Design notes: a nanobody against a peroxiredoxin from Ferroacidibacillus organovorans

The target was a peroxiredoxin from Ferroacidibacillus organovorans.
Target sequence: MKTSVSWRGKRRFEAVAANGQTVVIDAKPDAGGEDAGPRPMELVLMGLCGCTGIDVSLILERMRITPQRIEITADGERAAEPPEYFTKISMTYIVDAPDVDVNKVLRAVKLSQEKYCSVSHSLRAEIVGTLIFNGETIPW
Starting nanobody: QVQLVESGGGLVQAGGSLRLSCAASGSVDFIDIMGWYRQAPGKQRELVAAIMLYDTIKYADSVKGRFTLSRDNAKNTVYLQMNSLKPEDTAVYYCNVDDFDSYWGQGTQVTVSS

Here is the predicted structure of the unmutated complex.
Amino acid sequence: MKTSVSWRGKRRFEAVAANGQTVVIDAKPDAGGEDAGPRPMELVLMGLCGCTGIDVSLILERMRITPQRIEITADGERAAEPPEYFTKISMTYIVDAPDVDVNKVLRAVKLSQEKYCSVSHSLRAEIVGTLIFNGETIPW
Amino acid sequence: QVQLVESGGGLVQAGGSLRLSCAASGSVDFIDIMGWYRQAPGKQRELVAAIMLYDTIKYADSVKGRFTLSRDNAKNTVYLQMNSLKPEDTAVYYCNVDDFDSYWGQGTQVTVSS
């Protein structure tokens, strides 16, 4: 897998995916940026959420489950010293799927986070998860 | 609580074909990584072919172009079509399903005579 970013002035970069889709990357104003796109460390969290989200959607589809909602958030704690890498990432999976066995959804989320998610396995951070299913917090 | 039922092994002449089947039953809500491993006498068990989560199929270099792995998700069954068989393909073939726990079949003997 190859990717590139091109400088567009100040702290703005444009990344281009293999399919030609683009993402603008920028810094905040106090770092000389224009806040025109996500920061690099936000992209790491977005990549993590996106990776596990795609896994979960596929696993649920194979279980013949069509959820009404899949939403994933990540909250990253950073090291106190440079290079200020993520030490712990707390993920919350929100899945709404009425009349579906909660154990199937919990299995799908756990399979992604613990086994299949390439991004989670590429990060040095401790990654912990929480499932909120149909508005209820489920023991992991 | 996954049970694996293998079929299709046997004796065949070199250049012949066999089709292996592995049906999974029991507590099978989702089957990830289904495939076949083999072990010849005195050798380590090796991957033959496996279907991964995103339908990527991995083949051992020694079987590429000759073996075809397919899956029937409705039947929770994986098939290994083995063509142009060689004496070097002689081994016990094991079905594998890798969920949270790894499940293995009892193995089926494939013998390829000259």
């Amino acid at each position: 897998m190859k990717t590139s970013v091109s400088w567009r002035g100040k702290r703005r970069f444009e990344a281009v995916a293999a399919n030609g889709q683009t993402v603008v990357i920028d810094a905040k104003p106090d770092a000389g940026g224009e806040d025109a796109g996500p920061r690099p460390m936000e992209l790491v969290l977005m990549g993590l959420c996106g990776c596990t989200g795609i896994d979960v959607s596929l696993i649920l589809e194979r279980m013949r489950i069509t959820p009404q909602r899949i939403e994933i958030t990540a909250d990253g704690e950073r090291a106190a010293e440079p290079p200020e890498y993520f030490t712990k990432i707390s993920m919350t999976y929100i899945v709404d799927a009425p009349d579906v066995d909660v154990n199937k959804v919990l299995r799908a989320v756990k399979l992604s986070q613990e086994k299949y998610c390439s991004v989670s396995h590429s990060l040095r951070a401790e990654i912990v998860g929480t499932l909120i299913f149909n508005g209820e917090t489920i023991p992991w | 609580q996954v049970q694996l039922v293998e079929s299709g092994g046997g004796l065949v002449q070199a250049g012949g074909s066999l089709r292996l089947s592995c049906a999974a039953s029991g507590s099978v809500d989702f089957i990830d990584i289904m495939g076949w491993y083999r072990q010849a006498p005195g050798k380590q068990r090796e991957l033959v072919a496996a279907i991964m989560l995103y339908d990527t199929i991995k083949y051992a270099d020694s079987v590429k172009g000759r073996f075809t792995l397919s899956r029937d998700n409705a039947k929770n069954t994986v098939y290994l079509q083995m063509n142009s068989l060689k004496p070097e393909d002689t081994a016990v073939y094991y079905c594998n399903v890798d969920d949270f726990d790894s499940y293995w079949g009892q193995g089926t003997q494939v013998t390829v005579s000259s």
Every structure and every binding effect described here was computed; none was measured in a laboratory.

The first design carried p.Phe30Tyr/p.Asp55Asn/p.Asp99Gln, one mutation in each of the three CDR loops. What happened to predicted binding was that it went down, so the starting nanobody remained the incumbent. The model settled on no reliable pose before or after the change, so no contacts could be read at these positions. The mutations added a hydroxyl to one aromatic ring and turned two acids into neutral amides. Loss of negative charge may have mattered, but the three changes came together and none can be singled out.

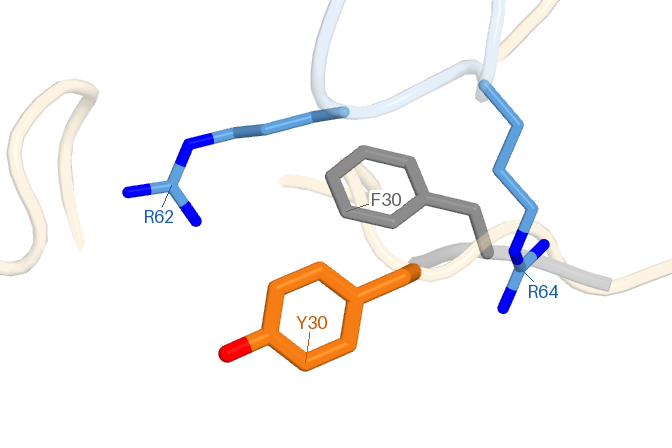
p.Phe30Tyr near target residues Arg62 and Arg64 (blue), with the old side chain in gray, the new one in orange and the old binder laid onto the new pose. Here and below, any dashes link polar atoms that lie close in one sampled model; a bond that most other predictions lack is treated as absent in the text.

The next design changed one CDR1 residue, p.Ile33Asn. Predicted affinity for this variant stayed about the same, and the mutation was not carried forward. It exchanged a greasy, branched side chain for a polar, uncharged one. Again neither version gave a trustworthy pose, so the contacts offer no explanation; polarity alone seemed to bring no advantage here.

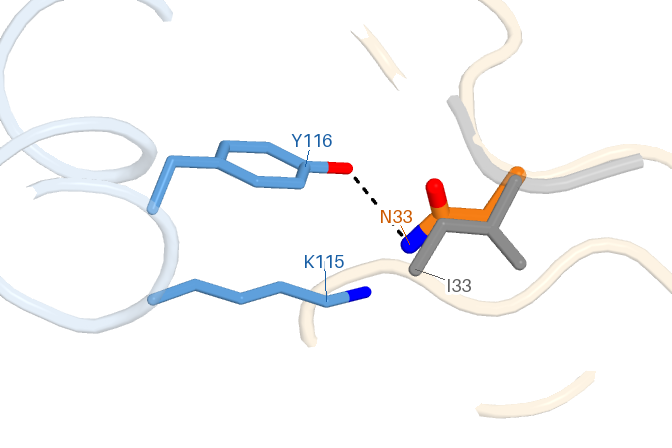
p.Ile33Asn, shown with target residues Lys115 and Tyr116.

The same position was then given an acid, p.Ile33Glu. The predicted binding outlook was likely positive, and this design became the incumbent. Where Ile33 had shown no readable contact, Glu33 formed a salt bridge with the target's Lys115 in a pose that could now be interpreted. As the only mutation, it can be credited with the predicted gain. The likely reason is charge: glutamate can pair with a lysine, which neither isoleucine nor the neutral asparagine can do.

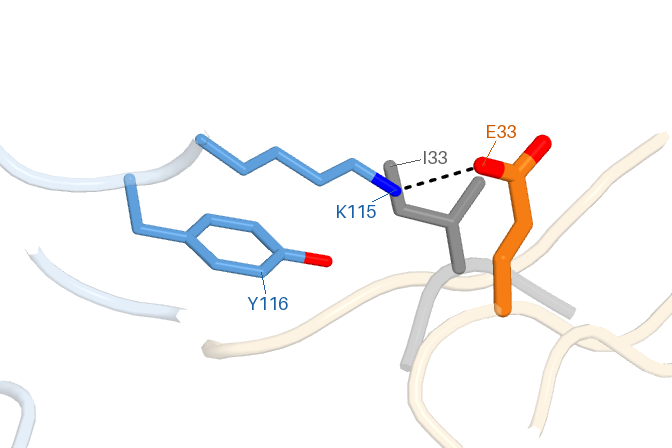
p.Ile33Glu, shown with target residues Lys115 and Tyr116.

On that background came p.Asp29Pro/p.Leu53Arg/p.Tyr54Leu, one mutation in CDR1 and two in CDR2. With these, the predicted association of binder and target seemed to deteriorate badly, and the incumbent stayed. In the incumbent, Asp29 lay against the target's Lys104. Leu53 packed against Leu58, Ile59 and Tyr116, and its backbone hydrogen-bonded to Tyr116. Tyr54 packed against Ile54, Asp55 and Leu58, while its side chain hydrogen-bonded to both the backbone and the side chain of Asp55. The variant had no dependable pose. Arginine probably suited the greasy surroundings of Leu53 poorly, and leucine cannot make tyrosine's side-chain hydrogen bonds, but the shares of blame are unknown.

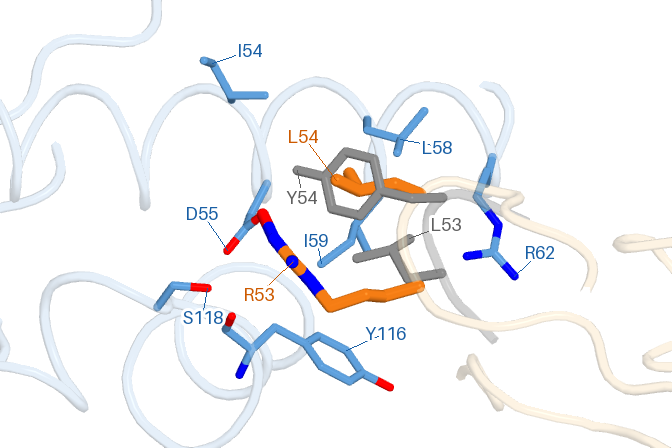
p.Leu53Arg/p.Tyr54Leu, shown with target residues Ile54, Asp55, Leu58, Ile59, Arg62, Tyr116 and Ser118.

The following design combined p.Phe30Arg/p.Ile31Arg in CDR1 with p.Asp98Gly in CDR3. What happened to predicted binding was that it fell a long way, and the incumbent was kept. Phe30 had packed against the target's Ile59, Arg62, Met63 and Leu111. Ile31 made only slight contact with Arg62, and Asp98 only slight contact with Arg107. No convincing pose survived the changes. Two new positive charges close to Arg62 were probably repelled, though the triple change does not isolate that effect.

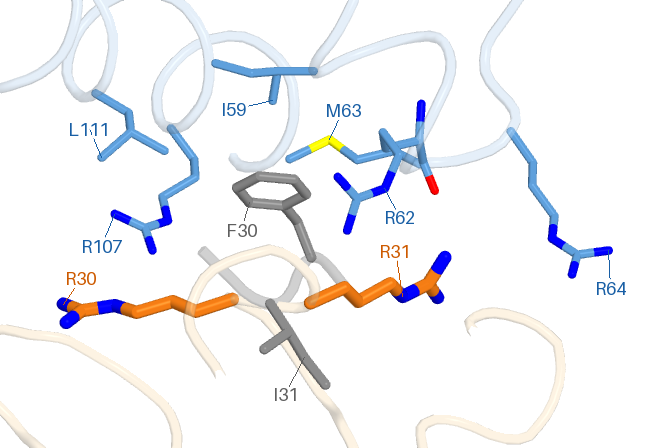
p.Phe30Arg/p.Ile31Arg, with the variant laid onto the earlier pose beside target residues Ile59, Arg62, Met63, Arg64, Arg107 and Leu111.

Next came p.Met52Phe in CDR2 with p.Asp99Ser in CDR3. Predicted affinity for this variant went up, and it became the incumbent. The mutated residues themselves did not gain contacts: Met52 had packed against the target's Tyr116, which Phe52 met only lightly, and Asp99's slight contact with Arg107 disappeared with Ser99. Changes appeared nearby instead. Asp98 formed a salt bridge with Lys115, the backbone of Asp32 hydrogen-bonded to Tyr116, and the backbone hydrogen bond of Leu53 moved from Tyr116 to Arg62. The gain may therefore have come through these neighbors, and it belongs to the pair of mutations.

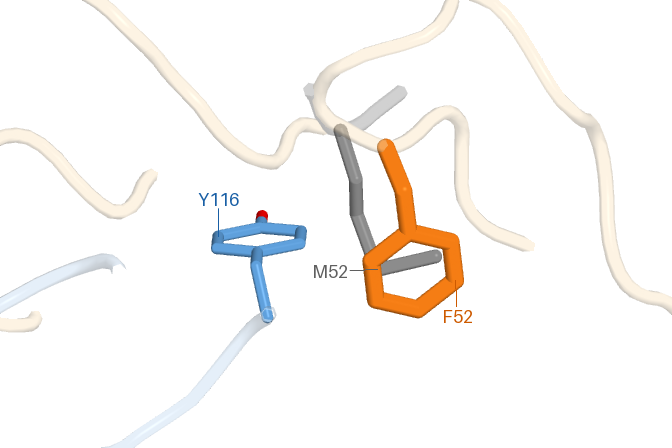
p.Met52Phe, shown with target residue Tyr116.

Position 52 was then tested alone with p.Phe52Leu. The predicted outlook for binding was likely negative, so Phe52 stayed in the incumbent. Both side chains touched Tyr116 only lightly. Elsewhere, Asp32 lost its backbone hydrogen bond to Tyr116 and Asp98 lost its salt bridge with Lys115, while Asp32 gained packing against Lys115 and Tyr54 gained packing against Tyr116. The lost polar contacts plausibly outweighed the added packing.

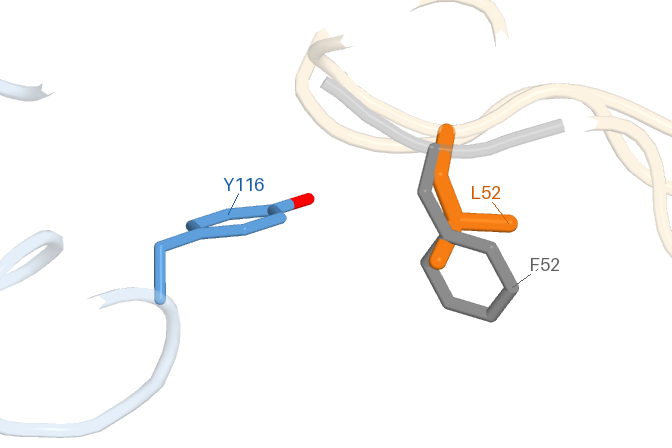
p.Phe52Leu, shown with target residue Tyr116.

A single CDR3 mutation followed, p.Asp101Pro. With it, the predicted association with the target seemed to deteriorate severely, and the incumbent was retained. Asp101 had formed a salt bridge with the target's Arg107; Pro101 had no lasting contact. Phe100 also lost its packing against Met63, and Asp32 exchanged its backbone hydrogen bond to Tyr116 for packing against Lys115. The simplest inference is that an uncharged proline could not replace an acid facing an arginine.

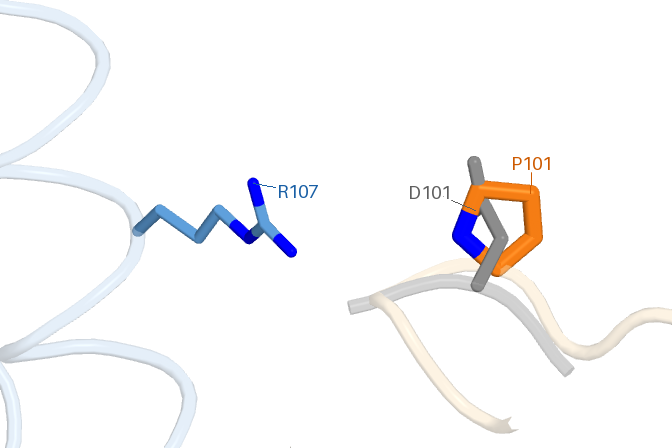
p.Asp101Pro, shown with target residue Arg107.

Two CDR1 mutations came next, p.Val28Ile/p.Glu33Asp. What happened to predicted binding was that it dropped sharply, leaving the incumbent unchanged. Residue 28 had no steady target contact in either form. Asp33 kept the salt bridge with Lys115 and even added a hydrogen bond to Tyr116, while Asp29 gained a salt bridge with Lys104. The one recorded loss was the backbone hydrogen bond from Asp32 to Tyr116. These contacts do not account for so large a drop.

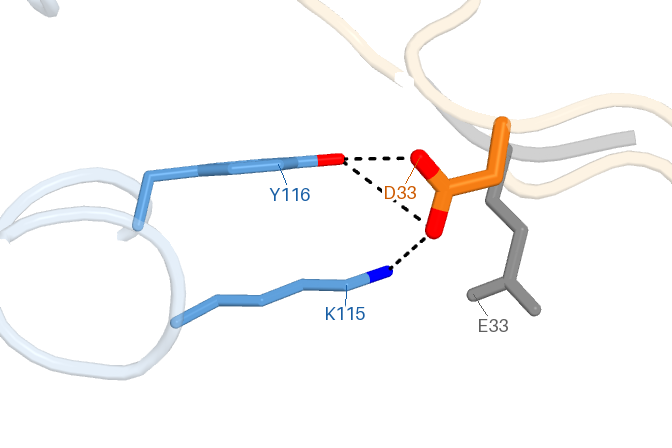
p.Glu33Asp, shown with target residues Lys115 and Tyr116.

The design after that carried only p.Phe30Leu. Predicted affinity stayed about the same, and Phe30 remained in the incumbent. The aromatic ring had packed against the target's Ile59, Arg62, Met63 and Leu111, whereas Leu30 packed against Arg62 alone. Despite the narrower contact, a smaller greasy side chain seemed to be tolerated here.

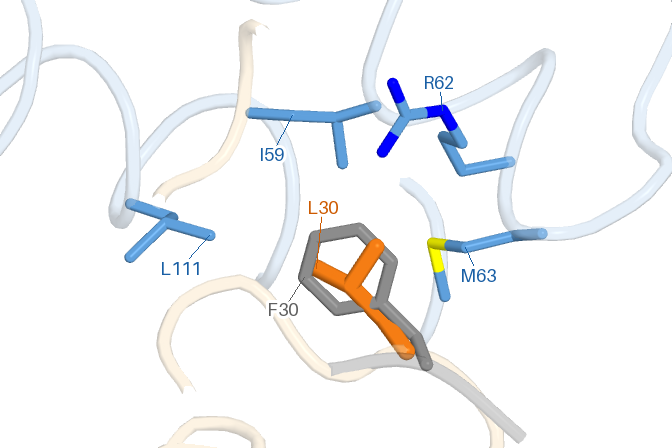
p.Phe30Leu, shown with target residues Ile59, Arg62, Met63 and Leu111.

CDR2 was revisited with p.Leu53Asp/p.Tyr54His. The predicted binding outlook was strongly negative, and neither mutation was kept. At stake were Leu53's packing against Leu58, Ile59 and Tyr116, its backbone hydrogen bond to Arg62, and Tyr54's packing and paired hydrogen bonds around Asp55. No credible pose remained to show what replaced them. A charged aspartate probably fitted the greasy contact of Leu53 poorly; histidine's own share cannot be separated.

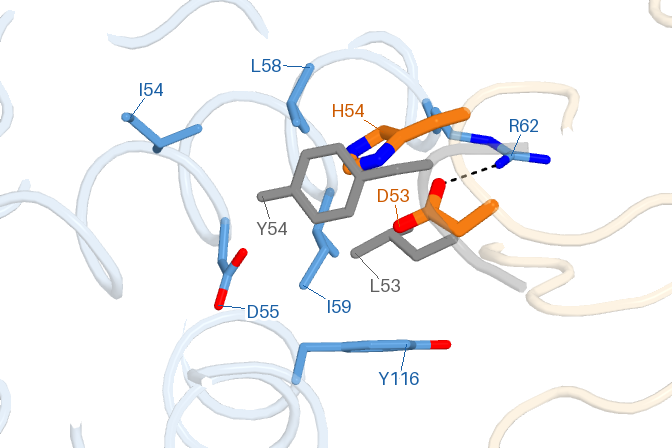
p.Leu53Asp/p.Tyr54His, shown with target residues Ile54, Asp55, Leu58, Ile59, Arg62 and Tyr116.

The next design joined p.Val28Ile/p.Phe30Leu in CDR1 to p.Asp98Glu in CDR3. With this set, the predicted association with the target seemed to improve, and it became the incumbent. Leu30 packed against Arg62 and Met63, a smaller footprint than Phe30's. Glu98 touched Lys115 only lightly, where Asp98 had made a salt bridge, and Ile28 still had no steady contact. Asp29 gained a salt bridge with Lys104, which may have helped. That same bridge had accompanied p.Val28Ile/p.Glu33Asp, however, so it does not ensure a good prediction. The gain belongs to the set.

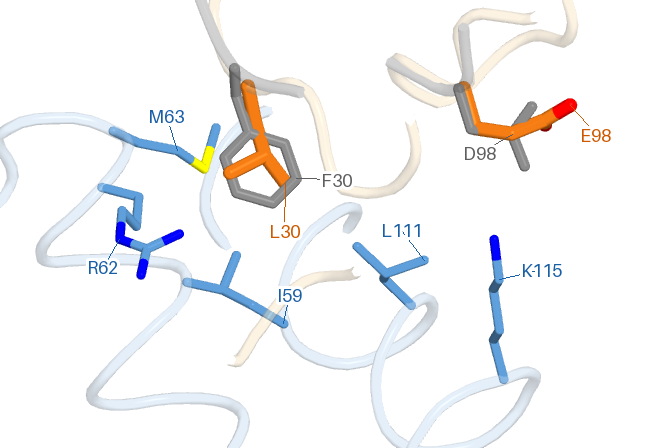
p.Phe30Leu/p.Asp98Glu, shown with target residues Ile59, Arg62, Met63, Leu111 and Lys115.

Against that incumbent, p.Leu30Ser in CDR1 was paired with p.Asp55Asn in CDR2. What happened to predicted binding was that it went down steeply, and both original residues stayed. Leu30 had packed against Arg62 and Met63, and the binder's Asp55 had formed a salt bridge with Arg62. The variant's pose was too uncertain to read. Serine is small and polar, and asparagine lacks the charge for a salt bridge, so either loss may have contributed.

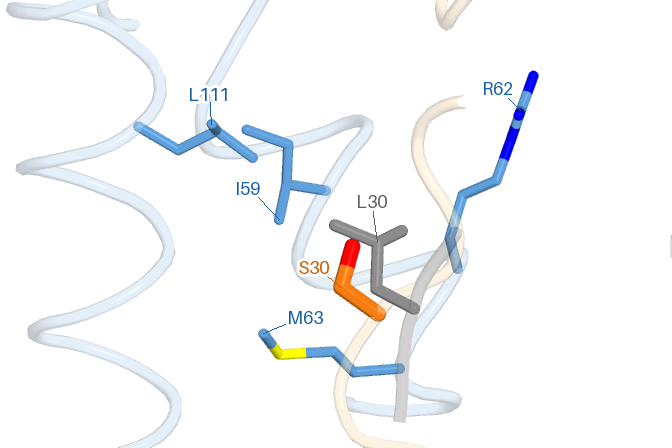
p.Leu30Ser, shown with target residues Ile59, Arg62, Met63 and Leu111.

Then p.Leu53Ala in CDR2 was combined with p.Phe100Gln in CDR3. Predicted affinity for this variant went down by a large margin, and the incumbent held its place. Leu53 had packed against Leu58, Ile59 and Tyr116, with a backbone hydrogen bond to Arg62; Phe100 had packed against Met63, Arg107 and Leu111. No pose could be trusted afterward. Alanine offers less greasy surface than leucine, and glutamine lacks an aromatic ring, so lost packing is a reasonable but unseparated explanation.

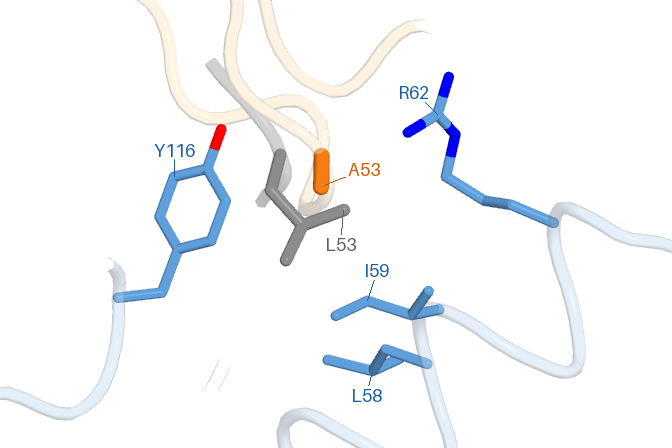
p.Leu53Ala, shown with target residues Leu58, Ile59, Arg62 and Tyr116.

Finally, p.Leu30Glu/p.Asp32Leu in CDR1 was joined to p.Tyr54Leu in CDR2. The predicted outlook was again strongly negative, and the incumbent was unchanged. Asp32 had been busy: it packed against Leu111 and Tyr116, formed a salt bridge with Lys115, and hydrogen-bonded to Tyr116 through both backbone and side chain. Leu30 had packed against Arg62 and Met63, and Tyr54 had held Asp55. With no reliable pose for the variant, the clearest inference is that leucine could supply neither Asp32's charge nor Tyr54's hydrogen bonds.

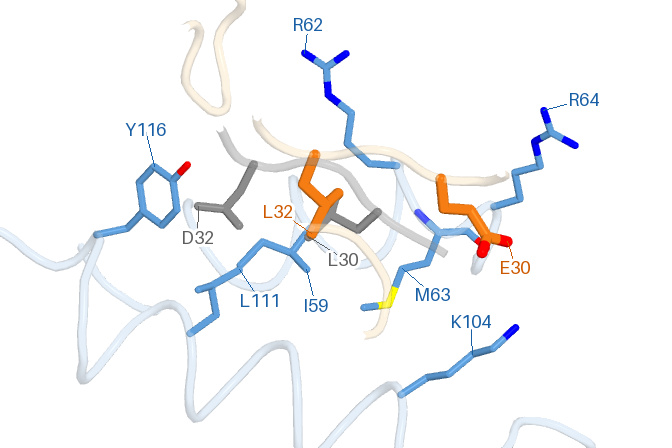
p.Leu30Glu/p.Asp32Leu, shown with target residues Ile59, Arg62, Met63, Arg64, Lys104, Leu111 and Tyr116.

The best design overall was therefore the one that introduced p.Val28Ile/p.Phe30Leu/p.Asp98Glu, on top of the earlier p.Ile33Glu and p.Met52Phe/p.Asp99Ser. It was predicted to bind far better than the starting nanobody, through a confidently modelled interface.
Final nanobody: QVQLVESGGGLVQAGGSLRLSCAASGSIDLIDEMGWYRQAPGKQRELVAAIFLYDTIKYADSVKGRFTLSRDNAKNTVYLQMNSLKPEDTAVYYCNVESFDSYWGQGTQVTVSS

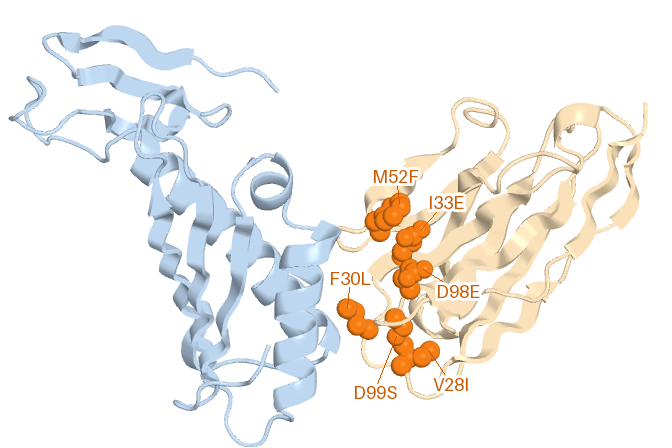
The whole final complex, with the target in pale blue, the binder in pale orange and the side chains that differ from the start as orange spheres.

The predictions favor a binder that sets acids against this target's positive residues and greasy or aromatic side chains against the surface between them. Glu33 has the clearest support, facing Lys115; the shorter aspartate fared badly there, though only alongside p.Val28Ile. Asp32 also meets Lys115, Asp29 meets Lys104, and Asp55 meets Arg62. These three look worth keeping, although their replacements were tested only in combinations. An acid at 101 is favored more firmly, since proline alone was predicted to be very harmful.

Position 30 accepts phenylalanine or leucine, while arginine, serine and glutamate all appeared in failing combinations. Leu53 suits the patch formed by Leu58, Ile59 and Tyr116, and arginine, aspartate and alanine each accompanied large predicted losses. Tyr54 pairs packing with hydrogen bonds to Asp55, which leucine cannot copy. Phe100 packs against Met63, Arg107 and Leu111 and seems best left aromatic. At position 52, phenylalanine was favored over leucine despite its light contact. The predictions advise against adding positive charge near Arg62 and against trading these anchors for small or mismatched side chains.